Interviewer: The starting design is a nanobody against a GIY-YIG domain-containing protein from a marine sediment metagenome, possibly just one domain of it.

Target: MPLADLLMERFKVRTRAVENPKAVTKAKDTAQIILSNNPNRLGFVIVNLGAEVCYVGLTREIEAATRGIRLDANGGIVSMIWDEDFDMVAWGWWIIAASGTPAVYCIEIVEY

Nanobody: QVQLVETGGGLVQPGGSLKLSCAASGSIDGISSMGWYRQAPGKQRELVATMVISGRILSEDSVKGRFTISRDNAKNTVYLQMNSLKPEDTAVYYCNAWKFEGGQYQYWGQGTQVTVSS

Structure prediction before any mutation:
Amino acid sequence: MPLADLLMERFKVRTRAVENPKAVTKAKDTAQIILSNNPNRLGFVIVNLGAEVCYVGLTREIEAATRGIRLDANGGIVSMIWDEDFDMVAWGWWIIAASGTPAVYCIEIVEY
Amino acid sequence: QVQLVETGGGLVQPGGSLKLSCAASGSIDGISSMGWYRQAPGKQRELVATMVISGRILSEDSVKGRFTISRDNAKNTVYLQMNSLKPEDTAVYYCNAWKFEGGQYQYWGQGTQVTVSS
Repeated sequence: MPLADLLMERFKVRTRAVENPKAVTKAKDTAQIILSNNPNRLGFVIVNLGAEVCYVGLTREIEAATRGIRLDANGGIVSMIWDEDFDMVAWGWWIIAASGTPAVYCIEIVEY
Repeated sequence: QVQLVETGGGLVQPGGSLKLSCAASGSIDGISSMGWYRQAPGKQRELVATMVISGRILSEDSVKGRFTISRDNAKNTVYLQMNSLKPEDTAVYYCNAWKFEGGQYQYWGQGTQVTVSS
């Protein structure tokens, strides 16, 4: 079953995947927003495409190696879809690179 | 362009109630979520409550049980019933709407002042 059909069946709304923005963002060694607060978000995928480790978290106070969800270099991934994690899916998410400026790819699933 | 106009703010004593309204006009096709944020002096704007098109509600923990959000989709209007008001609820309350039209867009009202004091 395609994901859009599952989401329509479960939530009774239209959904769409949105690539954010221009498909790729550069993570930095200073924490920055990767996903803004969006009440319409039902899911997301964040992928580290770069050669340096990244960390993601819910506040700007993430710290490489000590505070955050680790995204390994060359394909480290974090994804969430609405279920037990529902409120966090809609919150703002922050990212920091351990070093360098690795490229990060992000897709959101939103209702509309 | 979407225009959002808030009404219903004012001065109220602790324990009192207010009902805020926000009507959307202009290019309103494709509006998805509508809700309320607030900003107290010296603080960042924060979510109060918002309702997405499916009827799901996201709200700040400190207002749960006291504030109730509702929508009239035919009128493109969102309401915030605020009960058991506390001095800590004093802020400018902003209406917010999201719209999907080839991308996601946010719109904000000009704000309405709510002051809770004796």

Numbering runs sequentially along each chain. How does it sit?

Designer: All structures and binding effects here are model predictions, so experiments could tell a different story. The nanobody gathers around the target's Asn37 to Asn40 loop. Its Ser32 and Ser33 in CDR1 hydrogen-bond to target Asn40, and framework Tyr37 to target Asn37. CDR2 covers target Pro39 and bonds to target Glu111. In CDR3, Trp98 lies against the loop, Phe100 rests on neighbouring strands, and Gln104 touches both.

Interviewer: What does Gln104Val do?

Designer: It brings a predicted loss. Glutamine hydrogen-bonds to target Asn38 and leans on target Val110, whereas the valine design has no reliable placement. A short, branched side chain may lack the reach.

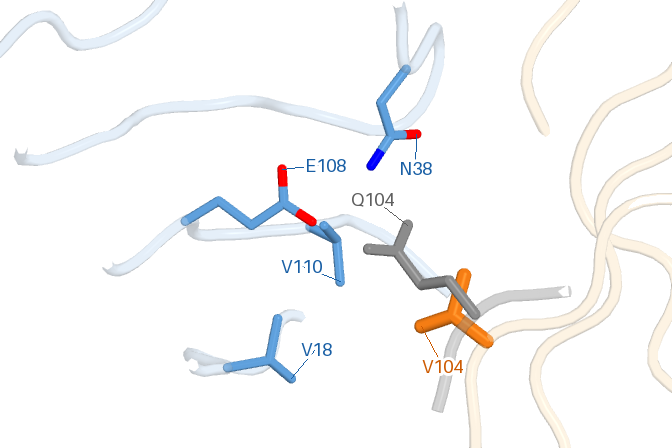
Gln104Val near target Asn38 and Val110, with the old side chain gray, the new one orange and target residues blue. In every panel, a dashed line is a polar contact in that particular model; a bond that most other predictions lack is treated as absent in the text.

Interviewer: And Trp98Thr?

Designer: It ranks lower. The broad tryptophan ring covers target Asn38 and Pro39, which little threonine probably cannot do, and the pose becomes uncertain.

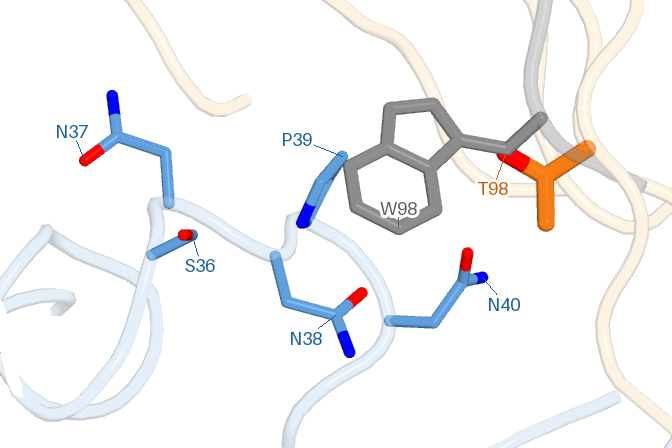
Trp98Thr beside target Ser36 to Asn40.

Interviewer: How does Ser33Gln fare in CDR1?

Designer: The modelled interface deteriorates. Serine hydrogen-bonds to target Asn40. Glutamine is polar too, but perhaps too long for that spacing, and no dependable pose emerges.

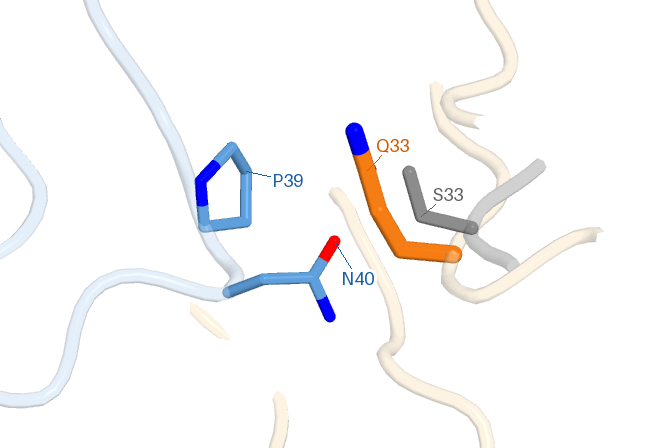
Ser33Gln near target Pro39 and Asn40.

Interviewer: What about Leu58Met in CDR2?

Designer: That is a predicted gain, and it becomes the reference, the design to beat. Leucine touches only target Pro39, while methionine also reaches target Ala90 and Trp91. Its longer, flexible chain seems to suit that nonpolar patch. Nanobody Tyr37 also settles against target Asn37.

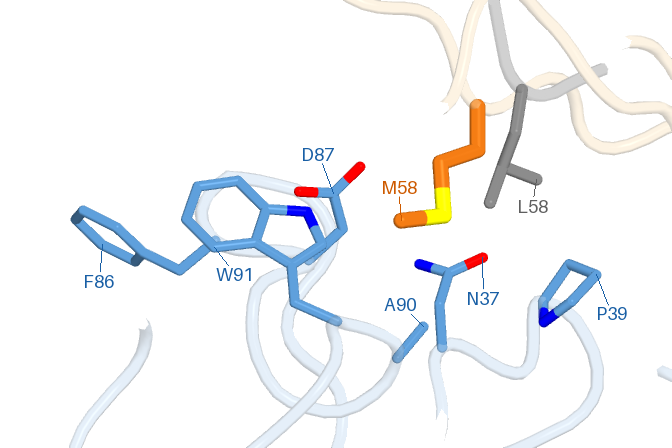
Leu58Met with target Pro39, Ala90 and Trp91.

Interviewer: With Met58 in place, what does Gly103Tyr do in CDR3?

Designer: It ranks below the reference. Glycine has no lasting target contact, and with tyrosine the pose is unclear. The loop may miss glycine's flexibility, but the contacts don't say.

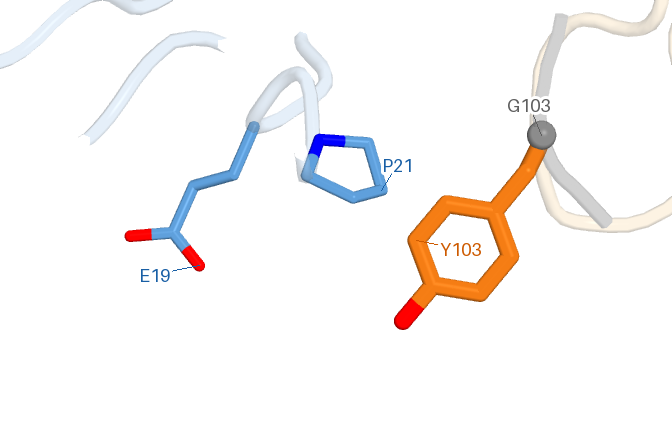
Gly103Tyr near target Glu19 and Pro21.

Interviewer: And Ile53Asp, in CDR2?

Designer: The modelled interface improves, so this is the new reference. Either residue only grazes target Val13. Nanobody framework Gln44 now meets target Arg60, but nothing local explains the gain.

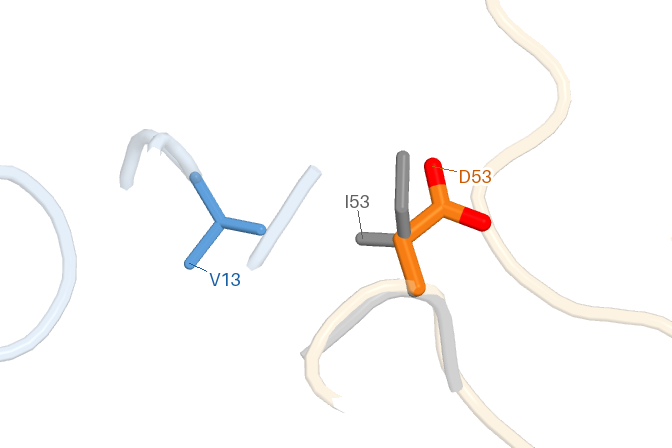
Ile53Asp near target Val13.

Interviewer: What happens with Glu101Asp in CDR3?

Designer: The ranking is about level, and the reference stays. Neither acid holds a steady contact with the target, so shortening the side chain plausibly matters little.

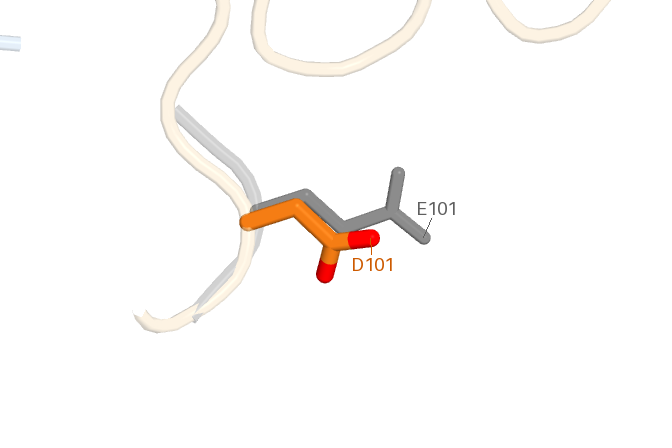
Glu101Asp, with no target residue close enough to draw.

Interviewer: How about Asp53Arg, Met58Leu, Phe100Tyr and Gln104Tyr together?

Designer: A large predicted loss, with no trustworthy pose. In the reference, Met58 spans target Pro39, Asp87, Ala90 and Trp91, Phe100 lies on target Arg16, Val110 and Tyr112, and Gln104 bonds to target Asn38. The design undoes the helpful methionine, but also reverses a charge and introduces two tyrosines, so blame cannot be assigned.

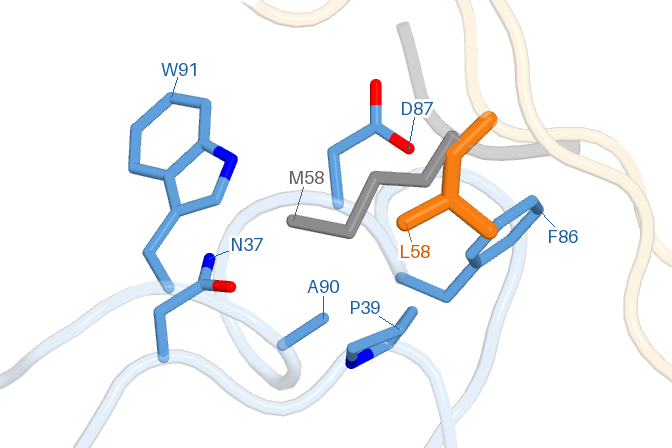
Met58Leu with target Pro39, Asp87, Ala90 and Trp91.

Interviewer: And the combination of Ile57Lys, Gly103Tyr, Gln104Met and Tyr105Ser?

Designer: It ranks higher, and all four enter the reference. Tyr103 now rests against target Lys22. Met104 gives up glutamine's bond to target Asn38 and fits against target Asn40 and Val110. Positions 57 and 105 have no steady contact before or after. Nanobody Gln44 and Trp98 gain hydrogen bonds to target Arg60 and the target Asn37 backbone, respectively, while nanobody Arg56 leaves target Trp82 and Phe100 leaves target Val110. No single change earns the credit, and since Gly103Tyr loses alone, its effect seems to depend on context.

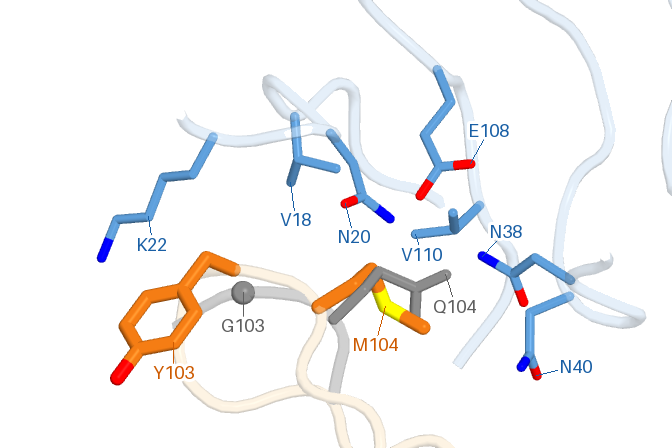
Gln104Met and Gly103Tyr with target Lys22, Asn40 and Val110.

Interviewer: From there, what does Met104Tyr do?

Designer: The modelled interface deteriorates sharply, and the nanobody's placement becomes doubtful. Methionine can bend to fit against target Asn40 and Val110, where a rigid ring may not. With the valine result, that suggests a need for a slender chain with some reach.

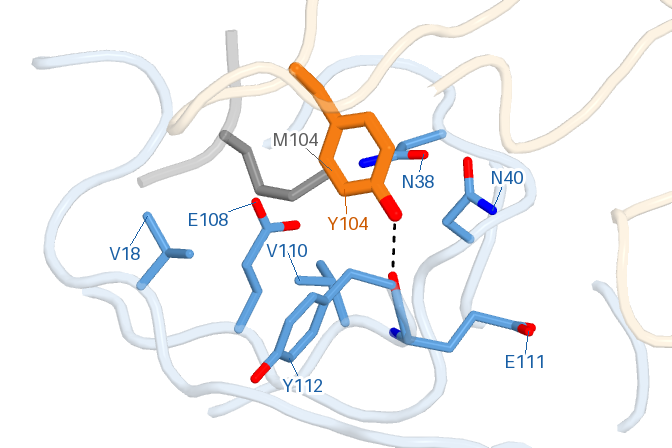
Met104Tyr near target Asn38, Asn40 and Val110.

Interviewer: What about Thr50Ser in CDR2?

Designer: It is essentially a tie, so Thr50 stays. Both residues touch target Pro39, suggesting that threonine's methyl group is dispensable. Nanobody Arg56 regains target Trp82 without an evident benefit.

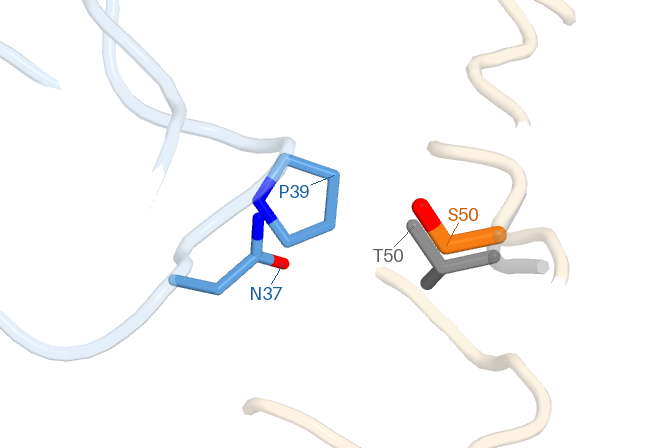
Thr50Ser beside target Asn37 and Pro39.

Interviewer: And Trp98Tyr?

Designer: It ranks far lower. Tryptophan covers target Ser36, Asn38 and Pro39 and hydrogen-bonds to the target Asn37 backbone. Tyrosine keeps a bond there and lies along target Asn37 to Pro39, but misses Ser36. The double ring's shape may matter, though such similar contacts hardly explain so large a drop.

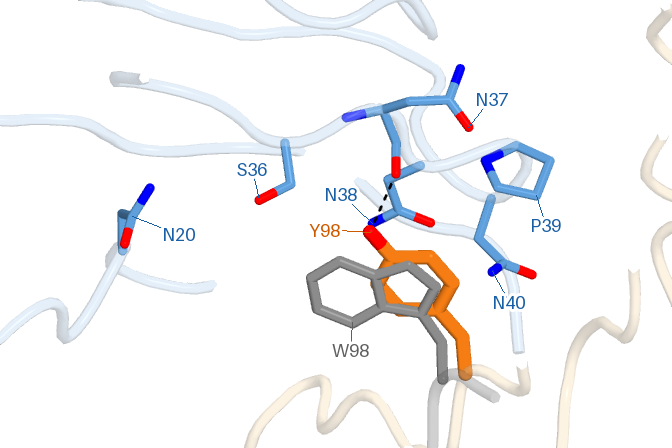
Trp98Tyr against target Ser36 to Asn40.

Interviewer: What comes of Ser32Asp, Ser59Thr, Trp98Ala and Phe100Met?

Designer: The predicted loss is large, and no convincing pose remains. In the reference, Ser32 bonds to target Asn40 and touches target Tyr112, Ser59 brushes target Trp91, and Phe100 lies on target Arg16 and Tyr112. Stripping away the Trp98 ring is a likely contributor, given the other changes there, but this design doesn't isolate it.

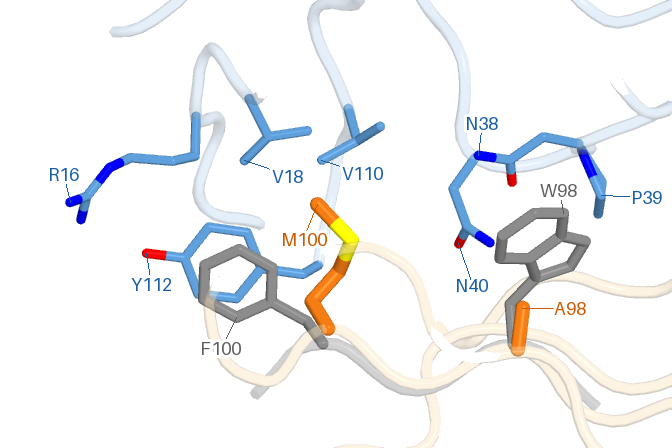
Trp98Ala and Phe100Met laid onto the reference pose, near target Arg16, Asn38, Pro39 and Tyr112.

Interviewer: And Ser33Asn, Thr50Phe, Tyr103Asp and Met104Trp?

Designer: That design falls far below the reference, with its pose unresolved. It enlarges the residues facing target Asn40, Pro39 and Val110, and removes the ring beside target Lys22. Crowding is plausible, though the four effects cannot be separated.

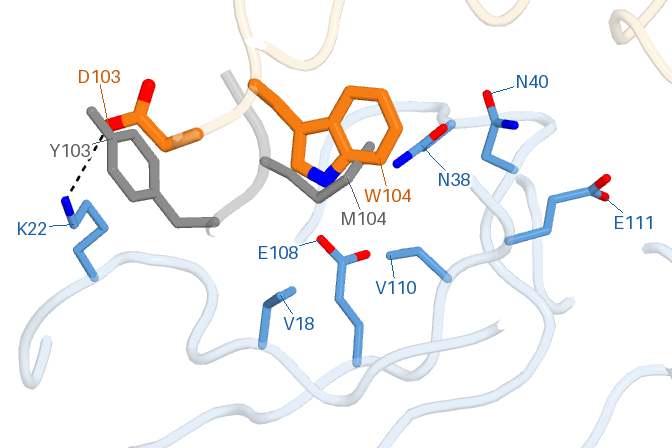
Met104Trp and Tyr103Asp near target Lys22, Asn40 and Val110.

Interviewer: How does Phe100Tyr do by itself?

Designer: There is no clear predicted difference, and Phe100 stays. Both rings lie on target Arg16 and Tyr112, and tyrosine adds a hydrogen bond to that arginine. Such a bond may do little more than replace bonds to water.

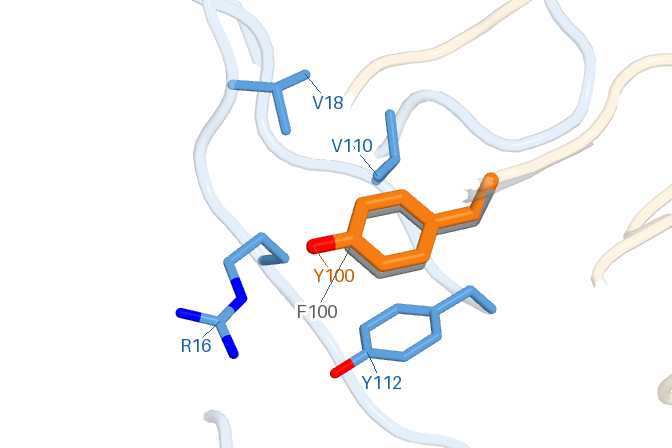
Phe100Tyr with target Arg16 and Tyr112.

Interviewer: What about Trp98Phe?

Designer: The modelled interface deteriorates greatly. Phenylalanine still touches target Asn38 and Pro39, but loses target Ser36 and, having no donor on its ring, the bond to the target Asn37 backbone. Nanobody Gln44 also loses its bond to target Arg60. Since tyrosine bonds to that backbone and still ranks far lower, tryptophan probably contributes size and shape as well as a donor.

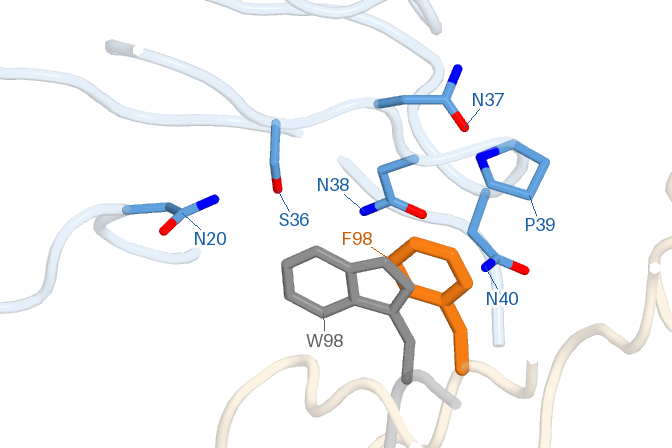
Trp98Phe against target Ser36 to Asn40.

Interviewer: And Val52Asn in CDR2?

Designer: A predicted gain, and it is kept. Valine simply rests against target Pro39, Asn40 and Glu111. Asparagine stays on the proline and hydrogen-bonds to both its backbone and Glu111, so it apparently satisfies polar groups that valine only covers. Nanobody Arg56 adds a bond to the target Arg41 backbone and a salt bridge to target Asp87, and nanobody Ser33 reaches target Pro39. In exchange, nanobody Tyr37 loses its bond to target Asn37, and Trp98 slips off target Pro39.

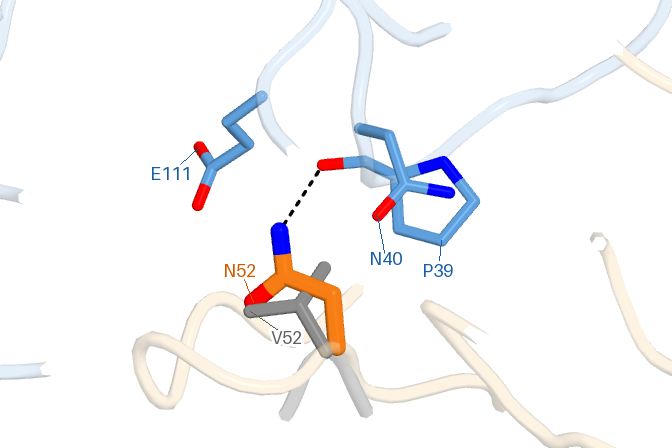
Val52Asn with target Pro39, Asn40 and Glu111.

Interviewer: Which design is best overall?

Designer: That one, carrying Val52Asn, Ile53Asp, Ile57Lys, Leu58Met, Gly103Tyr, Gln104Met and Tyr105Ser. It ranks far above the start, with a confidently modelled interface.

Final sequence: QVQLVETGGGLVQPGGSLKLSCAASGSIDGISSMGWYRQAPGKQRELVATMNDSGRKMSEDSVKGRFTISRDNAKNTVYLQMNSLKPEDTAVYYCNAWKFEGYMSQYWGQGTQVTVSS

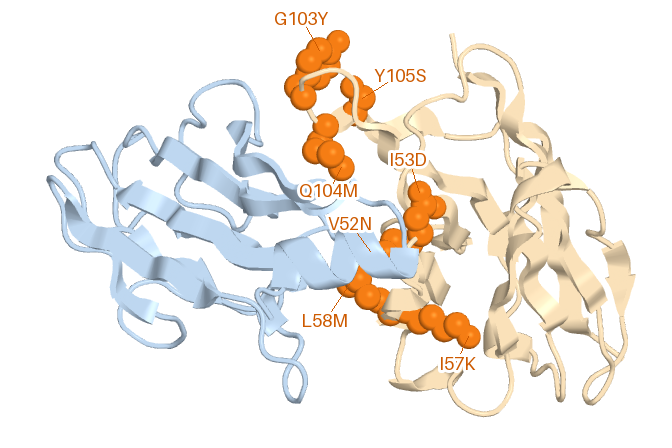
The final complex, with the target pale blue, the nanobody pale orange and side chains that differ from the start as orange spheres.

Interviewer: So what does this target want from a binder?

Designer: The predictions favor a close fit around the target's Ser36 to Asn40 loop, with tryptophan at nanobody position 98 and small residues at 33 and 50. In CDR2 they favor Asn52, Ser54 and Arg56 bonding to target Glu111, and methionine at 58 reaching target Ala90 and Trp91. Nanobody position 100 accepts phenylalanine or tyrosine over target Arg16 and Tyr112. Position 104 suits a long, flexible chain, with Met104 and Tyr103 supported only as part of their group of changes. The predictions argue against replacing Trp98, even with another aromatic, lengthening Ser33, or putting a short branch or bulky ring at 104.